The target is an HPr family phosphocarrier protein from Oceanobacillus.

Target sequence: MDKIGSYKIKLNDNMHMKEVLKLHQIASNCSSNIYLYREQMIADTKNLPKLLSFFLTTSADQTFSMIIDGENAEKDHKEITSFLERDTINVLYEADYHINEDESIVI

Starting minibinder: HKKILTEGEIAELFKGLSPGAQADLMDFIATLKGKSEKEIKQILARAKEFVREYDEDDQYIKDPLEVSKRILEKMLQ

In silico complex, binder last:
């Protein structure tokens, strides 16, 4: 499948190390590729040092996108959505789109 | 006047790190550009928490995390 799913996320609180490690674990077990994007900073969730740097610089009340690129595995989707239900995370909206260089996105 | 790390300070902090870790930390330093002293203090608090909470012995993770903390500390001196 060529579709790209996304979540727009706002942190309610700072991420704790345990939460970052859990997201990394989920991403490492997924067949899809999960990227976080904020202010031209991109973190591959399979790369733990980059993921840590991303969350070190992401404060409570900041927003970022989670981009899910790859096959629609139902178990992977469930793991991700379950993670997003934690109190630290506020999903503002979910959309199907691809990150473009300079174009608007139809949702 | 804002605390900006000199090339010499960066070279000292980067001693012994792999080229990949050095590149990642340069990206980290770039993300700190323009942040206020208050913002740097908040990031340092998170870095201290991450260092304390990471109880594994994987130096691939531990070393760049510790250097990230030291970068923030030097910016506040």
């Amino acid at each position: 499948m060529d579709k790209i799913g996304s979540y727009k996320i706002k942190l309610n609180d700072n991420m704790h190390m345990k939460e970052v490690l859990k997201l990394h674990q989920i991403a490492s077990n997924c067949s899809s590729n999960i990227y976080l994007y904020r202010e031209q900073m991109i973190a591959d969730t399979k790369n733990l040092p980059k993921l840590l740097s991303f969350f070190l610089t992401t404060s409570a009340d900041q927003t970022f996108s989670m981009i899910i690129d790859g096959e629609n595995a139902e178990k992977d989707h469930k793991e991700i959505t379950s993670f997003l239900e934690r109190d630290t995370i506020n999903v503002l909206y979910e959309a199907d789109y691809h990150i473009n260089e300079d174009e608007s996105i139809v949702i | 006047h804002k605390k900006i790390l000199t090339e010499g300070e960066i070279a000292e902090l980067f001693k012994g790190l792999s080229p990949g870790a050095q590149a990642d930390l340069m990206d980290f330093i770039a993300t700190l550009k323009g942040k206020s002293e208050k913002e740097i203090k908040q990031i340092l608090a998170r870095a201290k928490e991450f260092v304390r909470e990471y109880d594994e012995d994987d130096q691939y993770i531990k070393d760049p995390l510790e250097v990230s903390k030291r970068i923030l500390e030097k910016m506040l001196q």

All structures and binding changes here are computational predictions, not measurements.

Round 1 tests L65Y. In binder helix 4, Leu65 just grazes target Met17 and Leu56. Relative to the starting baseline, L65Y is predicted to bind far worse. The variant has no reliable placement on the target, perhaps because a rigid ring with a polar tip fits poorly here. Leu65 stays.

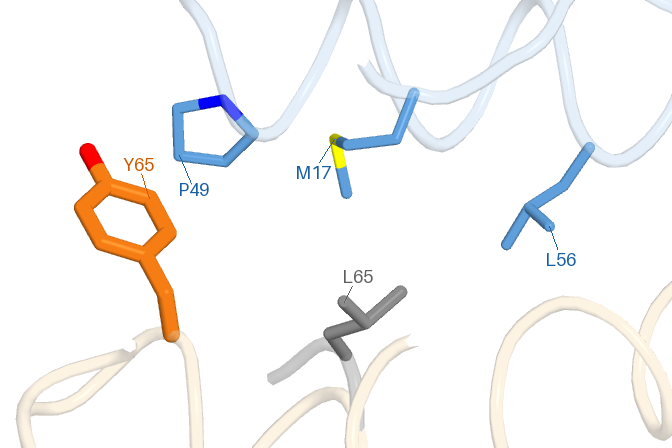
L65Y overlaid on the earlier pose, with the old side chain gray, the new one orange, and target Met17, Pro49 and Leu56 blue. The close-ups each come from a single predicted structure, whose polar contacts are dashed; the text goes by what most predictions agree on, which may be fewer bonds.

Round 2 tests E9D+A21L, in binder helices 1 and 2. Neither original residue keeps a target contact. Predicted consequence: greatly weakened binding. The complex becomes uncertain, and the contacts do not explain why. The pair is dropped.

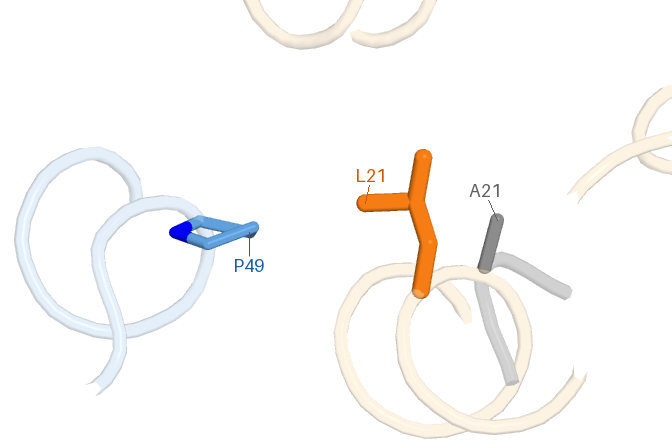
A21L, shown with target Pro49.

Round 3 combines E53Q+L65V. Binder Glu53, in helix 3, lies against target Met17 and hydrogen-bonds to its backbone, while Leu65 brushes target Met17 and Leu56. Computed affinity shows a steep decline from the baseline. No dependable pose emerges. Glutamine may accept the hydrogen bond less well, and valine suits helices less than leucine, but the effects cannot be separated. Neither is kept.

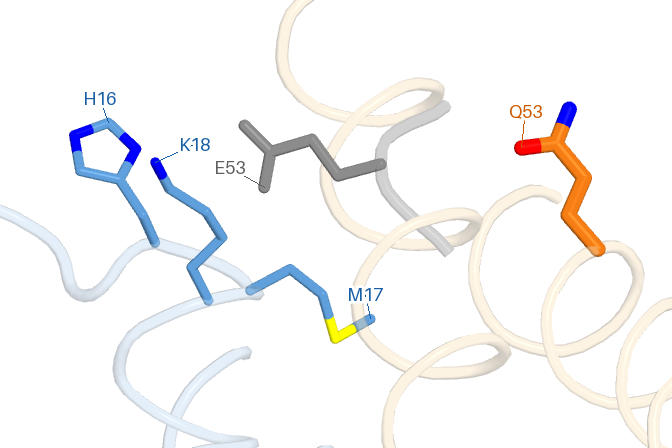
E53Q overlaid on the earlier pose, with target His16, Met17 and Lys18.

Round 4 makes F28N in binder helix 2, where Phe28 rests on target Leu56 and Thr57. Carrying F28N, the binder is expected to attach much less firmly. It no longer settles convincingly on the target, probably because a small polar amide cannot cover the nonpolar surface under the ring. Phe28 stays.

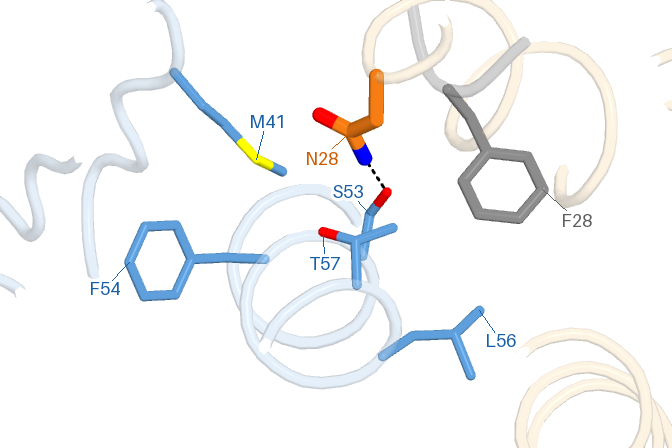
F28N, with target Met41, Ser53, Phe54, Leu56 and Thr57.

Round 5 tests I43L. Ile43, in binder helix 3, sits against target Leu56. As a result of I43L, much predicted affinity is lost. Leu43 only skims target Leu56 and Thr57, although binder Arg46 gains a hydrogen bond to the backbone of target Thr58. The two side chains are equal in size, so the fit likely depends on where they branch. Ile43 stays.

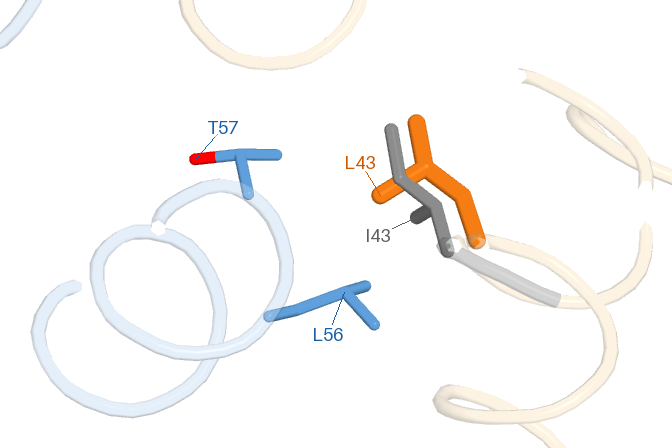
I43L beside target Leu56 and Thr57.

Round 6 pairs I43V+Y60V. Binder Ile43 meets target Leu56, and Tyr60, in binder helix 4, meets target Pro49. Relative to the baseline, the pair is predicted to bind far worse. Its position on the target is unresolved. Both replacements shorten a contacting side chain, so lost packing at either could be responsible. Both are discarded.

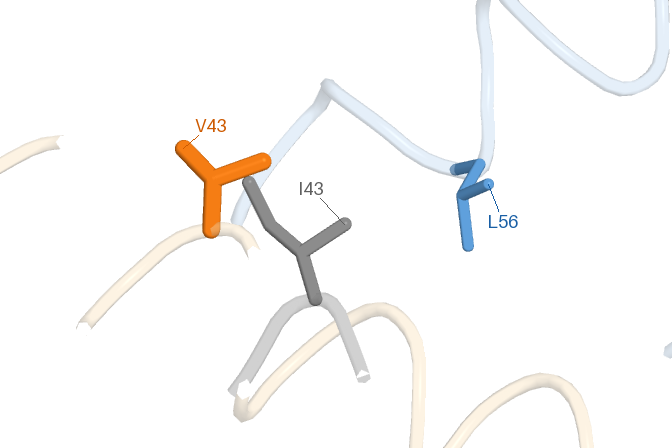
I43V beside target Leu56.

Round 7 tests D24T+E49R. Asp24, in binder helix 2, lies against target Lys50 and forms a salt bridge with it; Glu49, in binder helix 3, has no lasting contact. Predicted consequence: strengthened binding. Thr24 touches target Pro49 and Lys50, while Arg49 leans on target His16 and hydrogen-bonds to it. Binder Glu53 also gains a hydrogen bond to that histidine, and binder Phe50 and Pro64 reach target Phe55 and Pro49, respectively. Threonine's methyl group may suit the proline ring and arginine adds reach, but neither replacement is isolated. The pair enters the baseline.

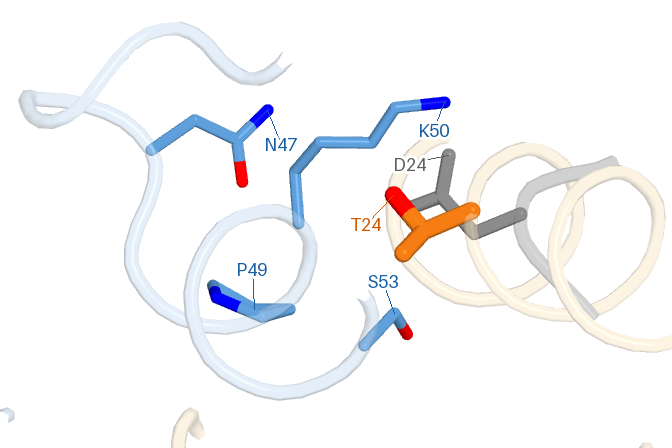
D24T, with target Asn47, Pro49, Lys50 and Ser53.

Round 8 makes T24D+D27G in binder helix 2. Thr24 touches target Pro49 and Lys50, and binder Asp27 forms a salt bridge with that lysine. Computed affinity falls far below the baseline. No trustworthy complex results. Glycine removes the bridging carboxylate and may loosen the helix, while losing threonine could add to the cost. The baseline stands.

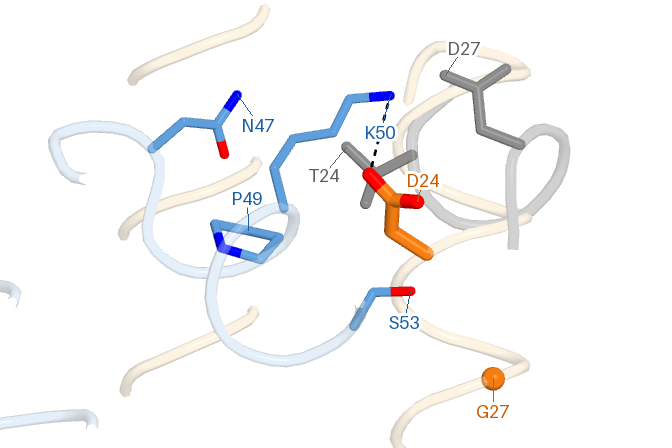
T24D+D27G, with target Asn47, Pro49, Lys50 and Ser53.

Round 9 tests P64F. Pro64, in binder helix 4, contacts target Pro49. Carrying P64F, the binder is expected to attach more firmly. Phe64 spans target Pro49 and Leu52, and binder Leu65 now settles against target Met17 and Leu52. Binder Thr24 and Phe50 lose touch with target Lys50 and Phe55, respectively. The ring probably fills out the hydrophobic interface, and removing proline may also steady the helix. P64F joins the baseline.

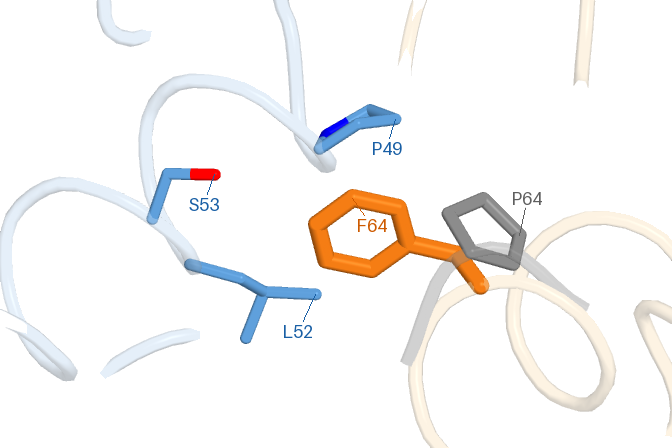
P64F, with target Pro49, Leu52 and Ser53.

Round 10 makes A47Y in binder helix 3, where Ala47 lightly touches target Leu56. As a result of A47Y, predicted affinity drops sharply. Tyr47 presses on that leucine, and binder Thr24 and Phe50 gain contacts, but binder Phe28 loses target Ser53 and binder Leu65 loses target Met17. The bulky ring plausibly shifts its neighbors out of a better fit. Ala47 stays.

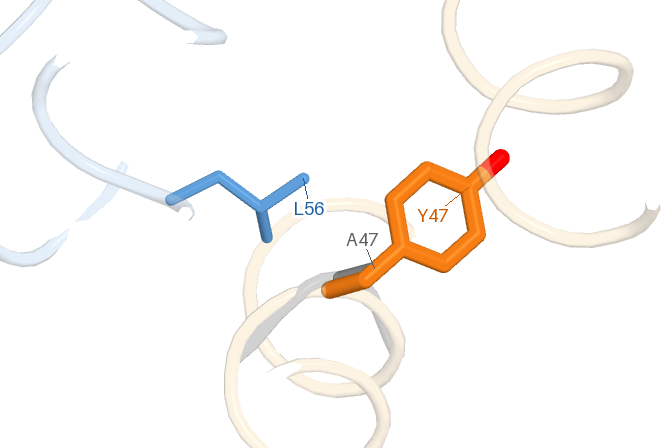
A47Y beside target Leu56.

Round 11 tests T31K. Thr31, in binder helix 2, rests on target Met41. Relative to the baseline, T31K is predicted to bind about the same. Lys31 keeps the contact, presumably through the hydrocarbon part of its side chain. It is not carried forward.

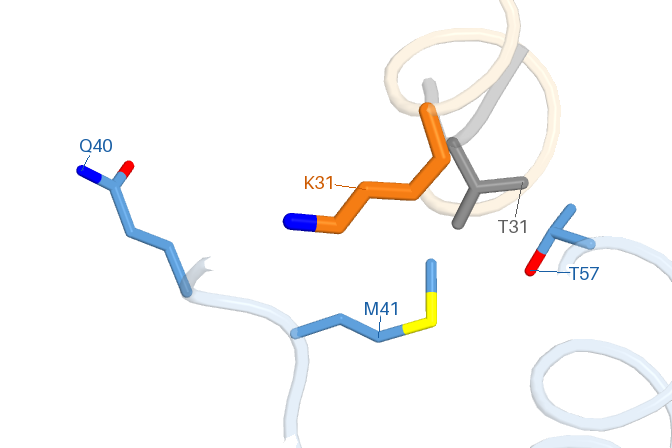
T31K, with target Gln40, Met41 and Thr57.

Round 12 combines T31S+R49E. Binder Thr31 touches target Met41, and binder Arg49 touches and hydrogen-bonds to target His16. Predicted consequence: roughly preserved binding. Ser31 only grazes target Met41 and Thr57, and Glu49 has no steady partner. Elsewhere in the binder, Thr24 and Arg46 gain packing while Phe50 and Glu53 lose some. Arg49 therefore seems dispensable here, which hints, without proving it, that D24T mattered more in round 7. The baseline is unchanged.

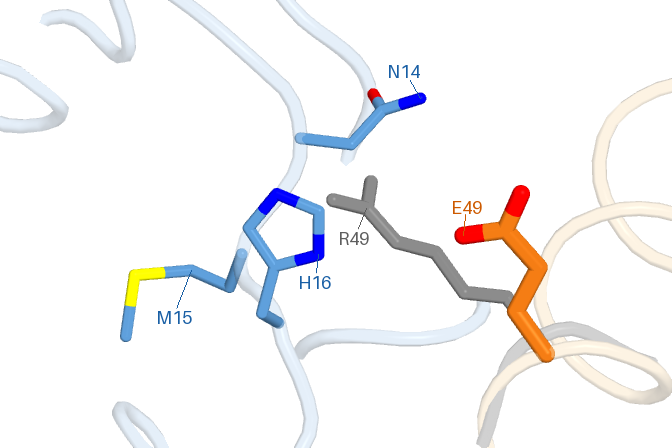
R49E, with target Asn14, Met15 and His16.

Round 13 tests E53L+E56N. Binder Glu53 lies against target His16 and Met17, hydrogen-bonding to the histidine and to the methionine backbone; Glu56, in a binder loop, brushes target Leu21. Computed affinity shows a decline from the baseline. Leu53 keeps the packing without the hydrogen bonds, Asn56 makes no steady contact, and some surrounding packing shifts. The missing hydrogen bonds are a likely cause, though E56N may contribute. Neither is kept.

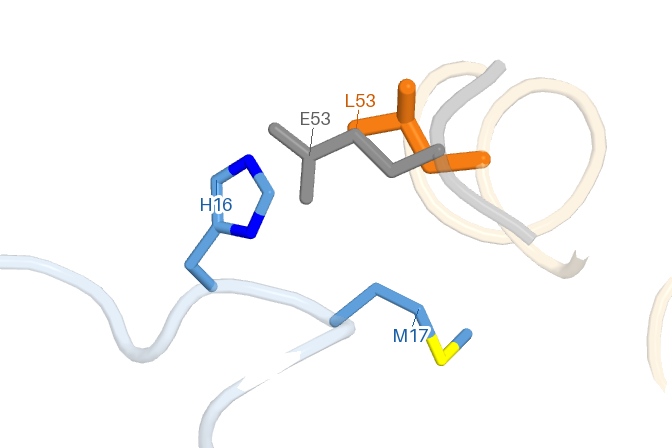
E53L beside target His16 and Met17.

Round 14 makes H1S at the binder's N-terminus, where His1 has no stable target contact. Carrying H1S, the binder is expected to attach about as firmly. Ser1 likewise touches nothing on the target, which probably explains the tie. His1 stays.

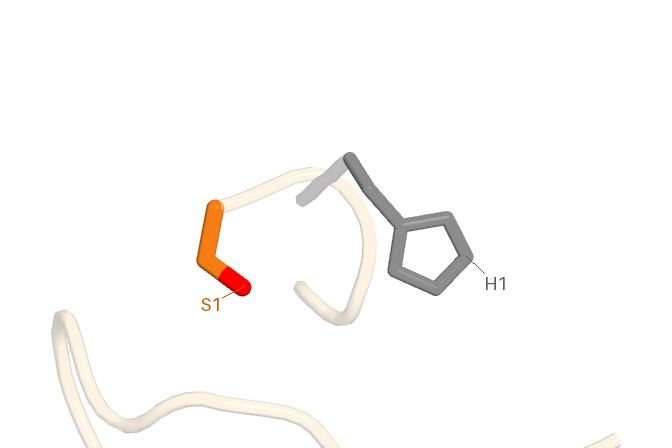
H1S, with the old binder overlaid on the new pose and no target residue near enough to draw.

Round 15 tests Q42E+A45K, at positions in binder helix 3 that do not engage the target. As a result of the pair, predicted affinity is essentially neither gained nor lost. Neither new charge finds a target partner, and both may face solvent. The baseline stands.

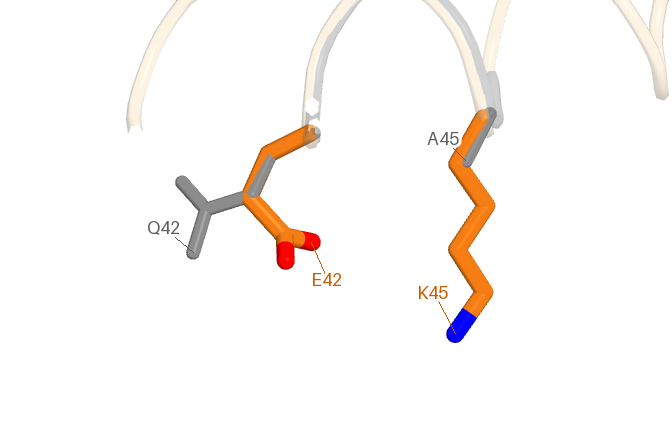
Q42E+A45K, with no target residue near enough to draw.

Round 16 pairs G8E+E56D. Gly8, in binder helix 1, makes no steady contact, and binder Glu56 skims target Leu21. Relative to the baseline, the pair is predicted to bind about equally well. Glu8 stays clear and Asp56 keeps the faint contact, suggesting that both positions are peripheral. Neither replacement is adopted.

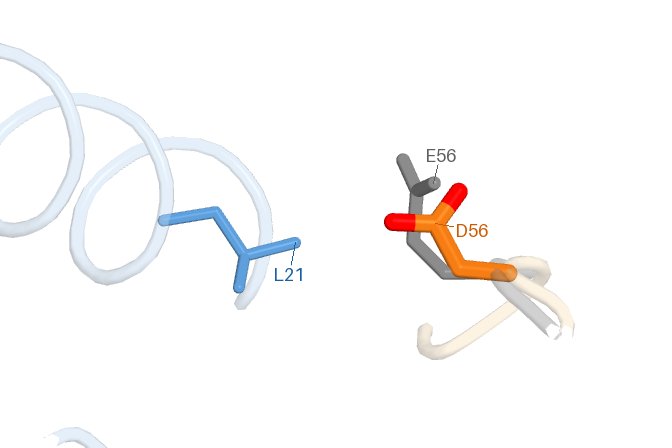
E56D beside target Leu21.

Round 17 makes F64I+L65W in binder helix 4. Phe64 covers target Pro49 and Leu52, and binder Leu65 meets target Met17 and Leu52. Predicted consequence: severely weakened binding. The variant cannot be placed reliably. Tryptophan may crowd the site, as tyrosine may have in round 1, and isoleucine offers less surface than phenylalanine; their shares are unknown. Both are discarded.

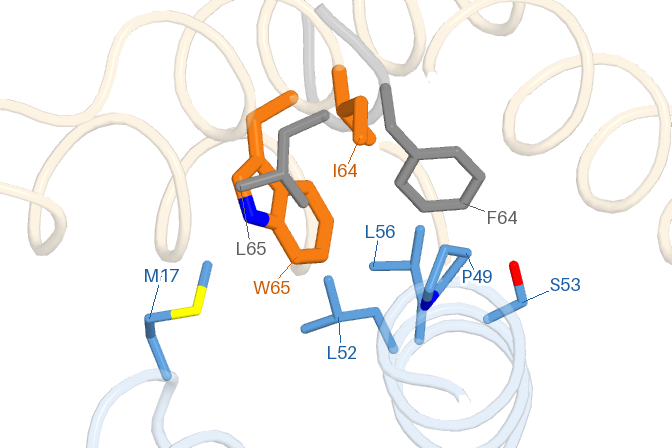
F64I+L65W, with target Met17, Pro49, Leu52, Ser53 and Leu56.

Round 18 combines H1S+T31S. Binder His1 is clear of the target, while binder Thr31 rests on target Met41. Computed affinity shows no real departure from the baseline. Ser1 remains clear and Ser31 just reaches target Met41 and Thr57, so close packing at position 31 appears to matter little. The baseline is retained.

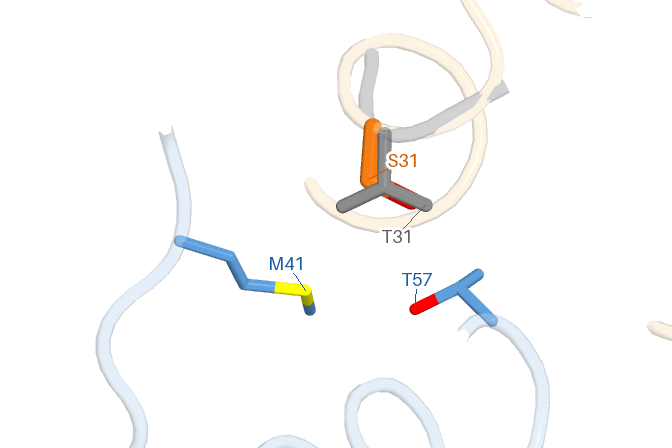
T31S beside target Met41 and Thr57.

Round 19 tests R46P+Y54R. Arg46, in binder helix 3, lies against target Asn14 and Leu56 and hydrogen-bonds to the leucine's backbone. Tyr54, in a binder loop, covers target Met17 and Leu21. Carrying both replacements, the binder is expected to attach far less firmly. No credible pose remains. Proline cannot donate that hydrogen bond and may kink the helix, while Arg54 would put charge on a nonpolar patch; either could account for the loss. Neither is kept.

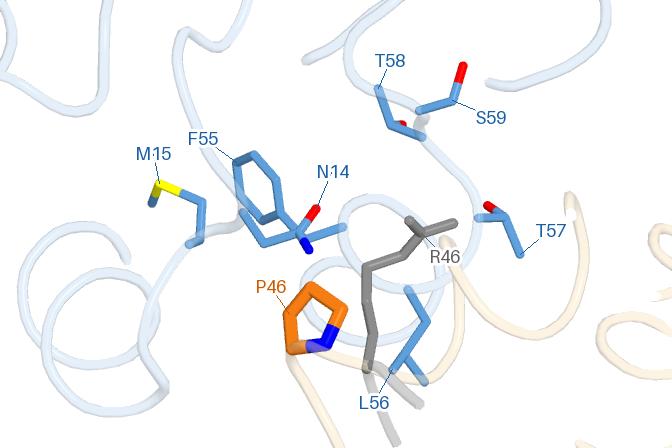
R46P overlaid on the earlier pose, with target residues including Asn14, Leu56 and Ser59.

The best design overall is the round 9 baseline, carrying D24T+E49R+P64F, and it is predicted to bind far better than the start.

Final sequence: HKKILTEGEIAELFKGLSPGAQATLMDFIATLKGKSEKEIKQILARAKRFVREYDEDDQYIKDFLEVSKRILEKMLQ

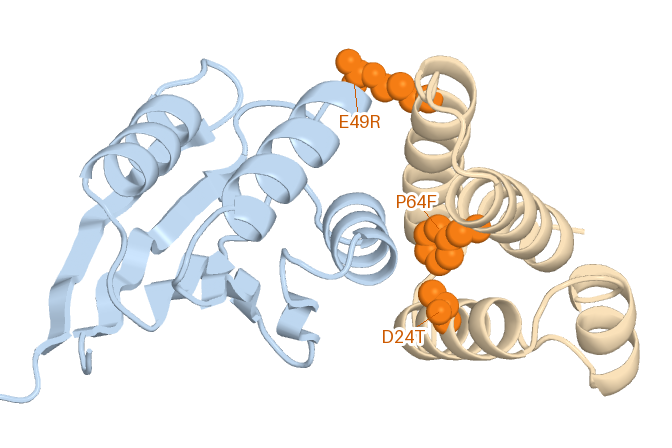
The final complex, with the target pale blue, the binder pale orange and the side chains changed by D24T+E49R+P64F as orange spheres.

The predictions favor a binder that fits closely over the nonpolar surface formed by target Met17, Pro49, Leu52 and Leu56. On the binder, this means aromatic rings at 28, 50, 54, 60 and 64, isoleucine at 43 and 61, leucine at 65 and a small residue at 47. Single replacements support Phe28, Ile43, Ala47, Phe64 and Leu65; the others rest on contacts or paired changes.

Around that core, the favored binder has Thr24 against target Pro49, Asp27 paired with target Lys50, Arg46 bonded to the backbone of target Leu56, and Glu53 bonded to target His16 and the Met17 backbone. Binder positions 1, 8, 31, 42, 45 and 49 tolerate the replacements tried, as does 56 with aspartate. The predictions argue against bulky rings at 47 or 65, a small polar residue at 28, altered branching at 43 and, less certainly, loss of the carboxylate at 53 or putting glycine at 27 or proline at 46.